The target was the bacterial DUF1425 domain-containing protein.

Target sequence: MKSVTVAFFALLLIFGCADKMSVKVVDNSIEGDIKVLSVNERIQEGGDLKEIQLHGENQTDAYIKLRYRVEWKDKDGFSVESLQSSWRELPVYKNADFNIRLIAPSPKAVKYMIFINK

Starting minibinder sequence: SKELEEAVKEYLEIVANPEEFRRFIKKYPKEYRIFLQHLAAAETDRQKVAFLELFFELFEEFKEQEAEEQQ

Computed backbone of the complex, before any changes:
């Protein structure tokens, strides 16, 4: 009985290969300055494009002008260029929450990596 | 669709100011080219609206940057 239970849990671990959170902080100087609270994805209401919402918080008592971008890829790992693939700015007041909304440039863009720095 | 018609109207109002629009294109030539490519490749009205909304966000950022520079 216990051996079957352990084997079942081992199978879950073996098959629990999931896509990692695709947030990468490019500049170590922002590590500790912001906290990523959640990254949620959905298909846009009434459409077929993937939408990502990153929710974060400025952990400091200082104004931060964040820079962010996204890299989209299709299922085969080929890059799909988007309007948000260039660095964009997001001013965040001290101790404030922020949201970054990212939209896939085509229905074939299914993988993503989000880059955030100062 | 009504959403697309409203978005197209907003786009036309932006391009109808040719001096401001030309300055935008000069600052963001790659981004405007990408926007046009996505708009041309769009298969649905909902996709077109999404790409127009992303363009409006960039254009608003451009206007804010110009306002700061004029300070």
């Amino acid at each position: 009985m216990k051996s079957v239970t352990v084997a079942f849990f081992a199978l879950l671990l073996i098959f629990g290969c999931a896509d990692k959170m695709s947030v990468k902080v490019v500049d170590n100087s922002i590590e500790g300055d912001i906290k990523v609270l959640s990254v949620n994805e959905r298909i846009q209401e009434g459409g077929d494009l993937k939408e990502i919402q990153l929710h974060g918080e400025n952990q400091t008592d200082a104004y931060i002008k964040l820079r962010y971008r996204v890299e989209w890829k299709d299922k085969d790992g080929f890059s799909v260029e988007s309007l948000q693939s260039s660095w964009r700015e997001l001013p965040v007041y001290k101790n404030a929450d922020f949201n970054i909304r990212l939209i896939a440039p085509s229905p074939k863009a299914v993988k993503y990596m989000i880059f955030i720095n100062k | 669709s009504k959403e697309l018609e409203e978005a197209v109207k907003e786009y036309l109002e932006i391009v109808a100011n040719p001096e401001e629009f030309r300055r935008f294109i000069k600052k963001y030539p790659k981004e405007y080219r990408i926007f046009l490519q996505h708009l041309a490749a769009a298969e649905t009205d909902r996709q077109k609206v999404a790409f127009l909304e992303l363009f409006f966000e960039l254009f608003e950022e451009f206007k804010e940057q110009e306002a700061e520079e004029q300070q």

All structures and binding outcomes described here were computed rather than measured.

## Variant 1: R22E

With R22E, the complex seemed about as tightly bound in the prediction as the starting design. Position 22, in the binder's second helix, made no lasting contact with the target as either arginine or glutamate, which probably explains why a charge reversal mattered so little. The swap was not kept.

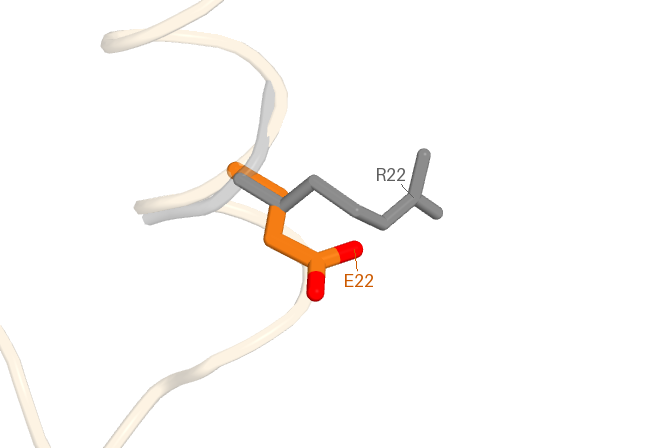
Binder swap R22E, with no target residue near enough to draw; close-ups show the old side chain in gray, the new one in orange and target residues in blue. Here and below, any dashes link polar atoms that lie close in one sampled model; the description keeps to bonds found in a majority of the models.

## Variant 2: I34Y

For I34Y, the predicted affinity was sharply down. Binder I34, in helix 3, had packed against the target loop residues E81, S82 and L83. With tyrosine, no reliable bound arrangement emerged, suggesting that the larger ring could not fit where a compact aliphatic side chain had lain. Isoleucine was retained.

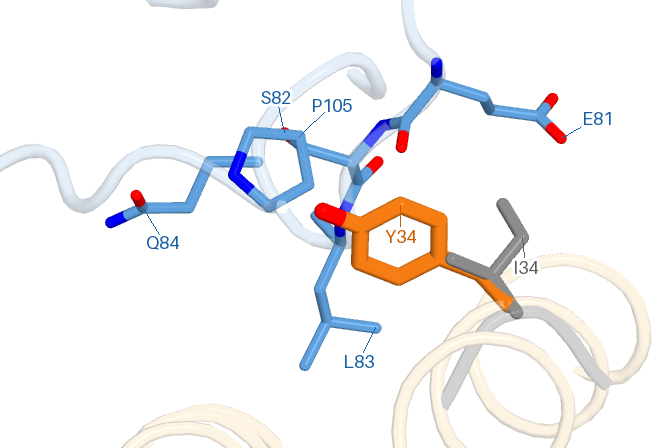
I34Y laid onto the earlier pose, beside target E81, S82, L83, Q84 and P105.

## Variant 3: F51Y+L54I

The entry for F51Y+L54I was a large predicted regression from the running best. In binder helix 4, F51 had rested on target L49 and P105, and L54 on target Q84 and I103. The variant could not be placed with confidence. A hydroxyl in a nonpolar site or branching close to the helix backbone may have spoiled the fit, but the effects could not be separated. Both swaps were dropped.

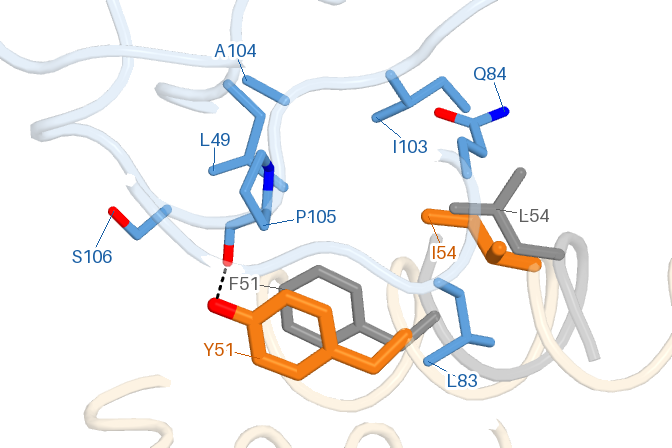
F51Y+L54I among target residues including L49, Q84, I103 and P105.

## Variant 4: E6A

The predicted outcome of E6A was no real change in binding. Neither glutamate nor alanine at this position in binder helix 1 engaged the target steadily, so the carboxylate appeared dispensable. The starting design remained the running best.

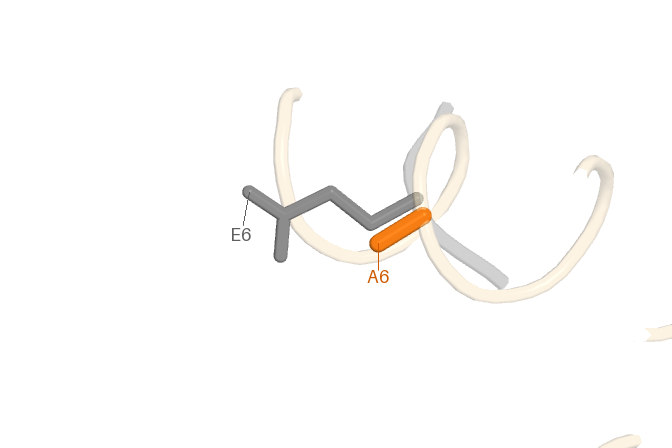
E6A, with no target residue within drawing range.

## Variant 5: R46W+L54K+E57R

With R46W+L54K+E57R, the modelled complex seemed far more loosely bound, and its geometry was uncertain. Binder R46 had hydrogen-bonded to the backbone of target E45 and lain against G46 and G47. Further along helix 4, L54 had packed on target Q84 and I103, and E57 had formed a salt bridge with target R101.

The swaps replaced a flexible hydrogen-bond donor with a bulky ring, put a charge in a packing position and set arginine opposite arginine. Any of these could have contributed, and none was kept.

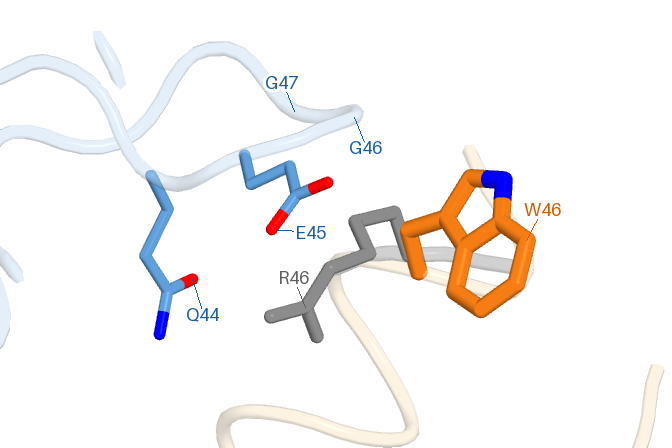
R46W laid onto the earlier pose, next to target Q44, E45, G46 and G47.

## Variant 6: L12K

For L12K, the predicted affinity was up. Position 12, in binder helix 1, had no persistent target contact before or after the swap. Elsewhere, binder Q47 began to pack against target P107, but the contacts did not show how the lysine helped, and its effect was presumably indirect. This variant became the running best.

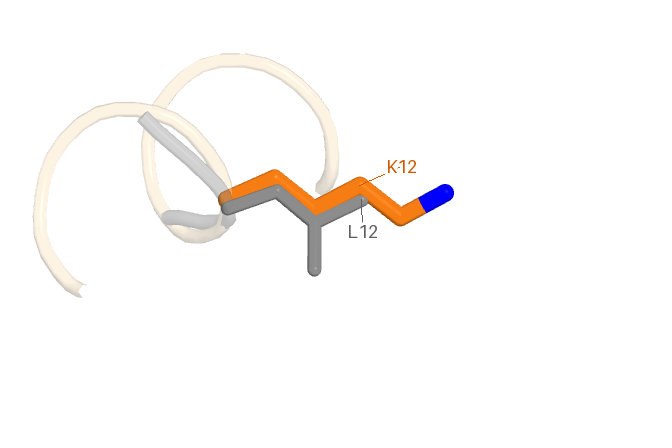
L12K, with no target residue close enough to appear.

## Variant 7: E31R+I34M+L54F

The entry for E31R+I34M+L54F was a steep predicted regression from the running best, with no dependable pose. Binder E31, in helix 3, had packed on target L83 and S86 and hydrogen-bonded to S86. Binder I34 had touched target E81 and S82, and L54 had touched Q84 and I103. Arginine may have broken the hydrogen bond, while methionine and phenylalanine changed the shape of the packing surface. No single cause could be assigned, and the set was discarded.

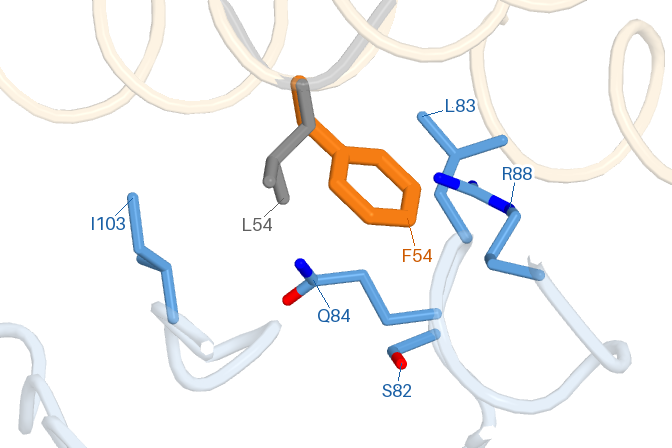
L54F laid onto the earlier pose, near target S82, L83, Q84, R88 and I103.

## Variant 8: E57W

The predicted outcome of E57W was a large loss of binding. Binder E57 had paired with R101 on a target strand, and the tryptophan variant found no convincing bound position. Loss of the salt bridge, perhaps compounded by bulk, was a likely cause, consistent with the poor result of the earlier combination containing E57R. Glutamate stayed.

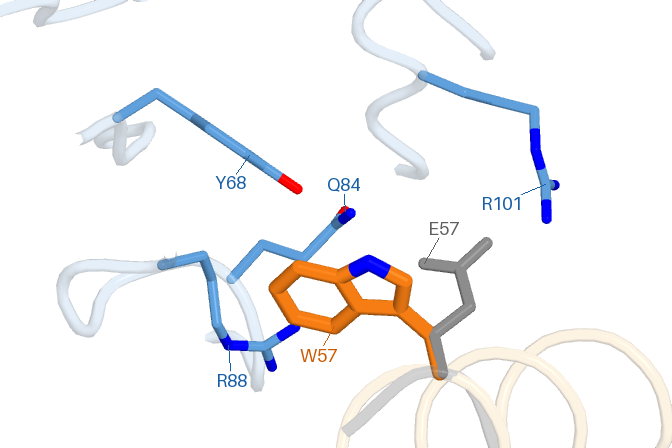
E57W laid onto the earlier pose, with target Y68, Q84, R88 and R101.

## Variant 9: F35N+Q47T

With F35N+Q47T, the predicted complex seemed much more loosely bound and had no well-defined arrangement. Binder F35, in helix 3, had packed on target L83. Binder Q47, in helix 4, had hydrogen-bonded to target D48 and lain against L49 and P107. Asparagine offers little nonpolar surface to a leucine, and threonine may have been too short to reach D48. Either could account for the loss, and neither was kept.

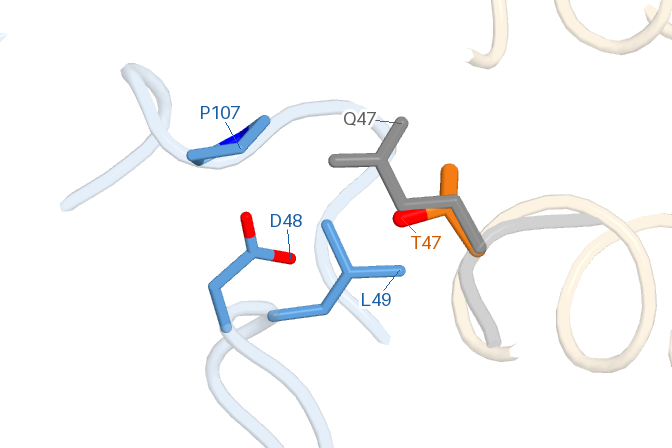
Q47T laid onto the earlier pose, beside target D48, L49 and P107.

## Variant 10: Q47Y

For Q47Y, the predicted affinity fell steeply. Binder Q47 had combined its hydrogen bond to target D48 with packing on L49 and P107, whereas tyrosine gave no trustworthy pose. Although tyrosine can donate a hydrogen bond, its rigid ring probably could not reproduce the reach and angle of glutamine. Q47 was retained.

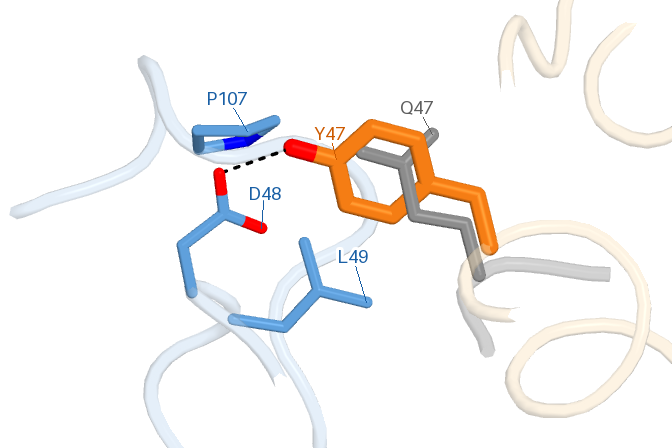
Q47Y with target D48, L49 and P107.

## Variant 11: F35W

The entry for F35W was a major predicted regression from the running best. Binder F35 had rested against target L83, and with tryptophan the binder could no longer be positioned reliably. Since the side chain remained aromatic, size or shape seemed to matter here as well as hydrophobicity. The swap was dropped.

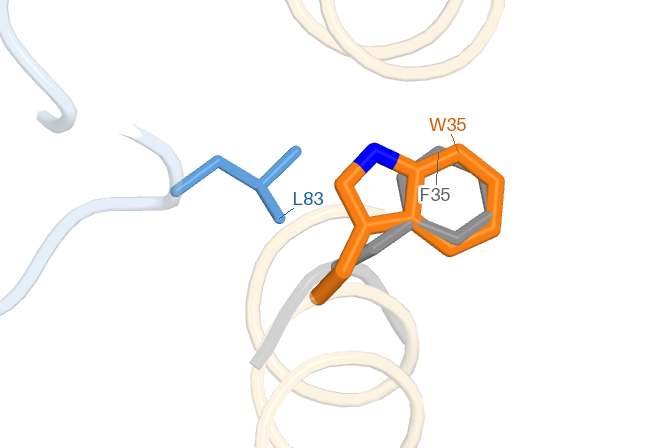
F35W laid onto the earlier pose, next to target L83.

## Variant 12: I34V+R46K

The predicted outcome of I34V+R46K was a loss of binding. Binder V34 still packed on target E81 and S82. Binder K46 stayed against target G46 and G47 but lost the packing on Q44 and the hydrogen bond to the E45 backbone that arginine had made.

Elsewhere, binder K30 gained a salt bridge with target E81, while binder E31 and Q47 lost their packing on target L83 and P107, respectively. Arginine's longer, branched tip may suit this loop better than lysine, although the smaller valine could also have contributed. Neither swap was carried forward.

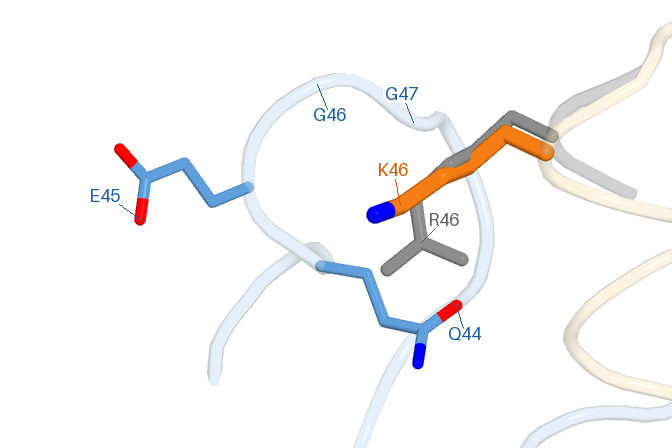
R46K beside target Q44, E45, G46 and G47.

## Variant 13: K27R+Q37R+A41E

With K27R+Q37R+A41E, the modelled complex seemed more tightly bound. None of the original binder residues had held a steady target contact. R37, in helix 3, now formed a salt bridge with target E81, while R27 and E41 remained unengaged and binder Q47 lost its packing on target P107. The new charge pair was the most plausible source of the gain, though Q37R was not tested alone. All three swaps entered the running best.

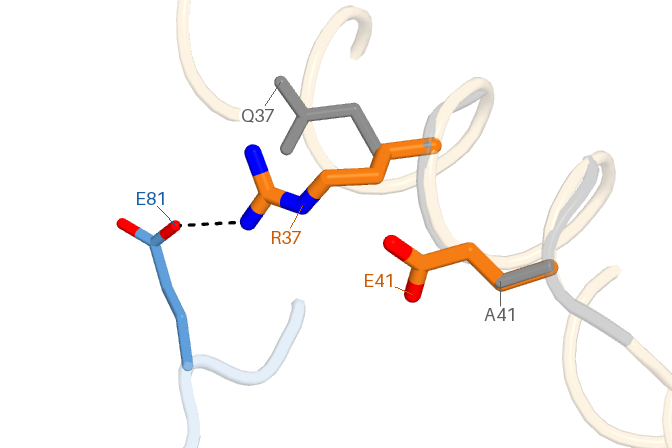
Q37R and A41E, with target E81.

## Variant 14: F51I

For F51I, the predicted affinity was far lower. Binder F51 had packed on target L49 and P105, whereas isoleucine only grazed L83 and P105. New packing of binder Q47 on target P107 and binder L54 on target L83 did not compensate. The broad ring probably bridged the nonpolar patch in a way the shorter side chain could not. Phenylalanine was retained.

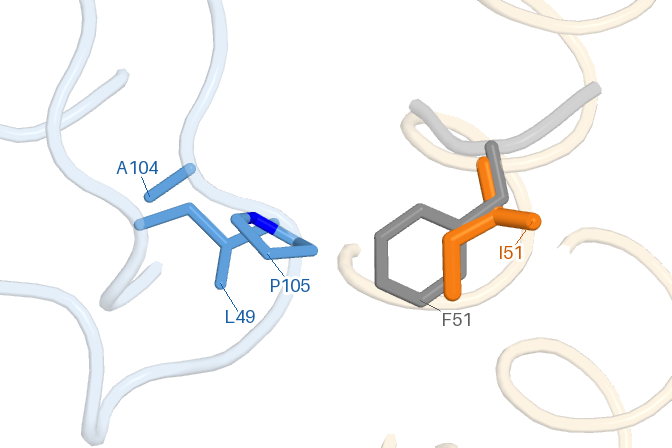
F51I near target L49, A104 and P105.

## Variant 15: V8I+H38N

The entry for V8I+H38N was a predicted improvement on the running best. Binder position 8, in helix 1, had no lasting target contact in either form. In helix 3, N38 preserved the hydrogen bond from H38 to the backbone of target E81 but gave up packing on P105.

Binder Q47 and L54 gained contact with target P107 and L83, respectively, and binder R46 lost contact with target G47. The smaller amide may have let the helices settle more closely, but the same gains had accompanied F51I, and V8I could have played a part. Both swaps were kept.

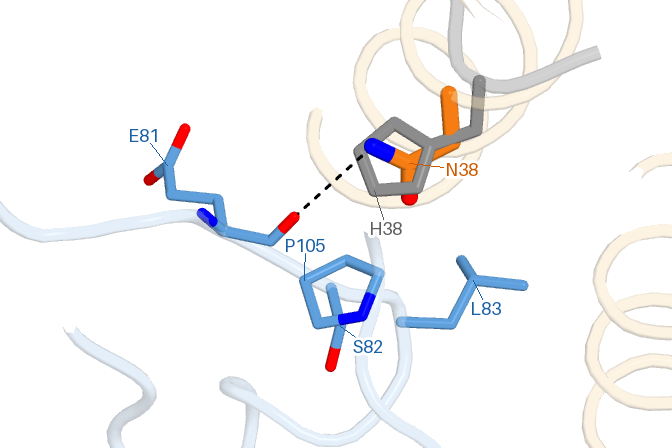
H38N with target E81, S82, L83 and P105.

## Variant 16: Y32M

The predicted outcome of Y32M was a gain in binding. Neither tyrosine nor methionine at this position in binder helix 3 touched the target consistently, so the contacts left the gain unexplained. The swap was kept.

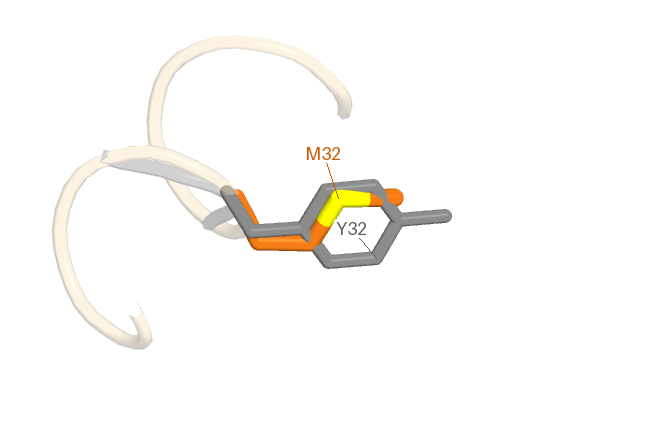
Y32M, with no target residue near enough to show.

## The final design and the target's preferences

The best design overall carried V8I+L12K+K27R+Y32M+Q37R+H38N+A41E. It had a confidently modelled interface and was predicted to bind far better than the starting design.

Final minibinder sequence: SKELEEAIKEYKEIVANPEEFRRFIKRYPKEMRIFLRNLAEAETDRQKVAFLELFFELFEEFKEQEAEEQQ

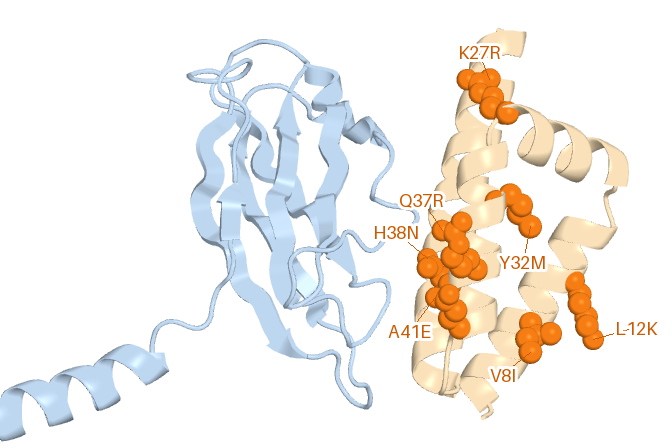
The whole final complex, with the target in pale blue, the binder in pale orange and side chains that differ from the start as orange spheres.

The predictions favored a closely fitted nonpolar center on binder helices 3 and 4. It comprised I34 against target E81 and S82, F35 against L83, F51 against L49 and P105, and L54 against L83, Q84 and I103. Binder L58 also packed on target R88 but was never varied.

Around this center, they favored complementary charges and well-placed hydrogen bonds. Binder K30 and R37 paired with target E81, whose backbone bonded to binder N38. Binder E57 and E61 paired with target R101 and R88, although E61 also lay near the like-charged E89. Binder E31 bonded to target S86, R46 to the E45 backbone and Q47 to D48. Of these positions, 30 and 61 were never varied, and 31, 37, 38 and 46 were changed only in combinations.

The clearest things to avoid were bulkier rings at binder positions 34, 35, 47 and 57, and loss of the ring at 51. Every variant that altered L54 also fared poorly, though always alongside other swaps. Predicted gains came from variants that left the nonpolar center intact and changed its polar rim or positions without direct target contact.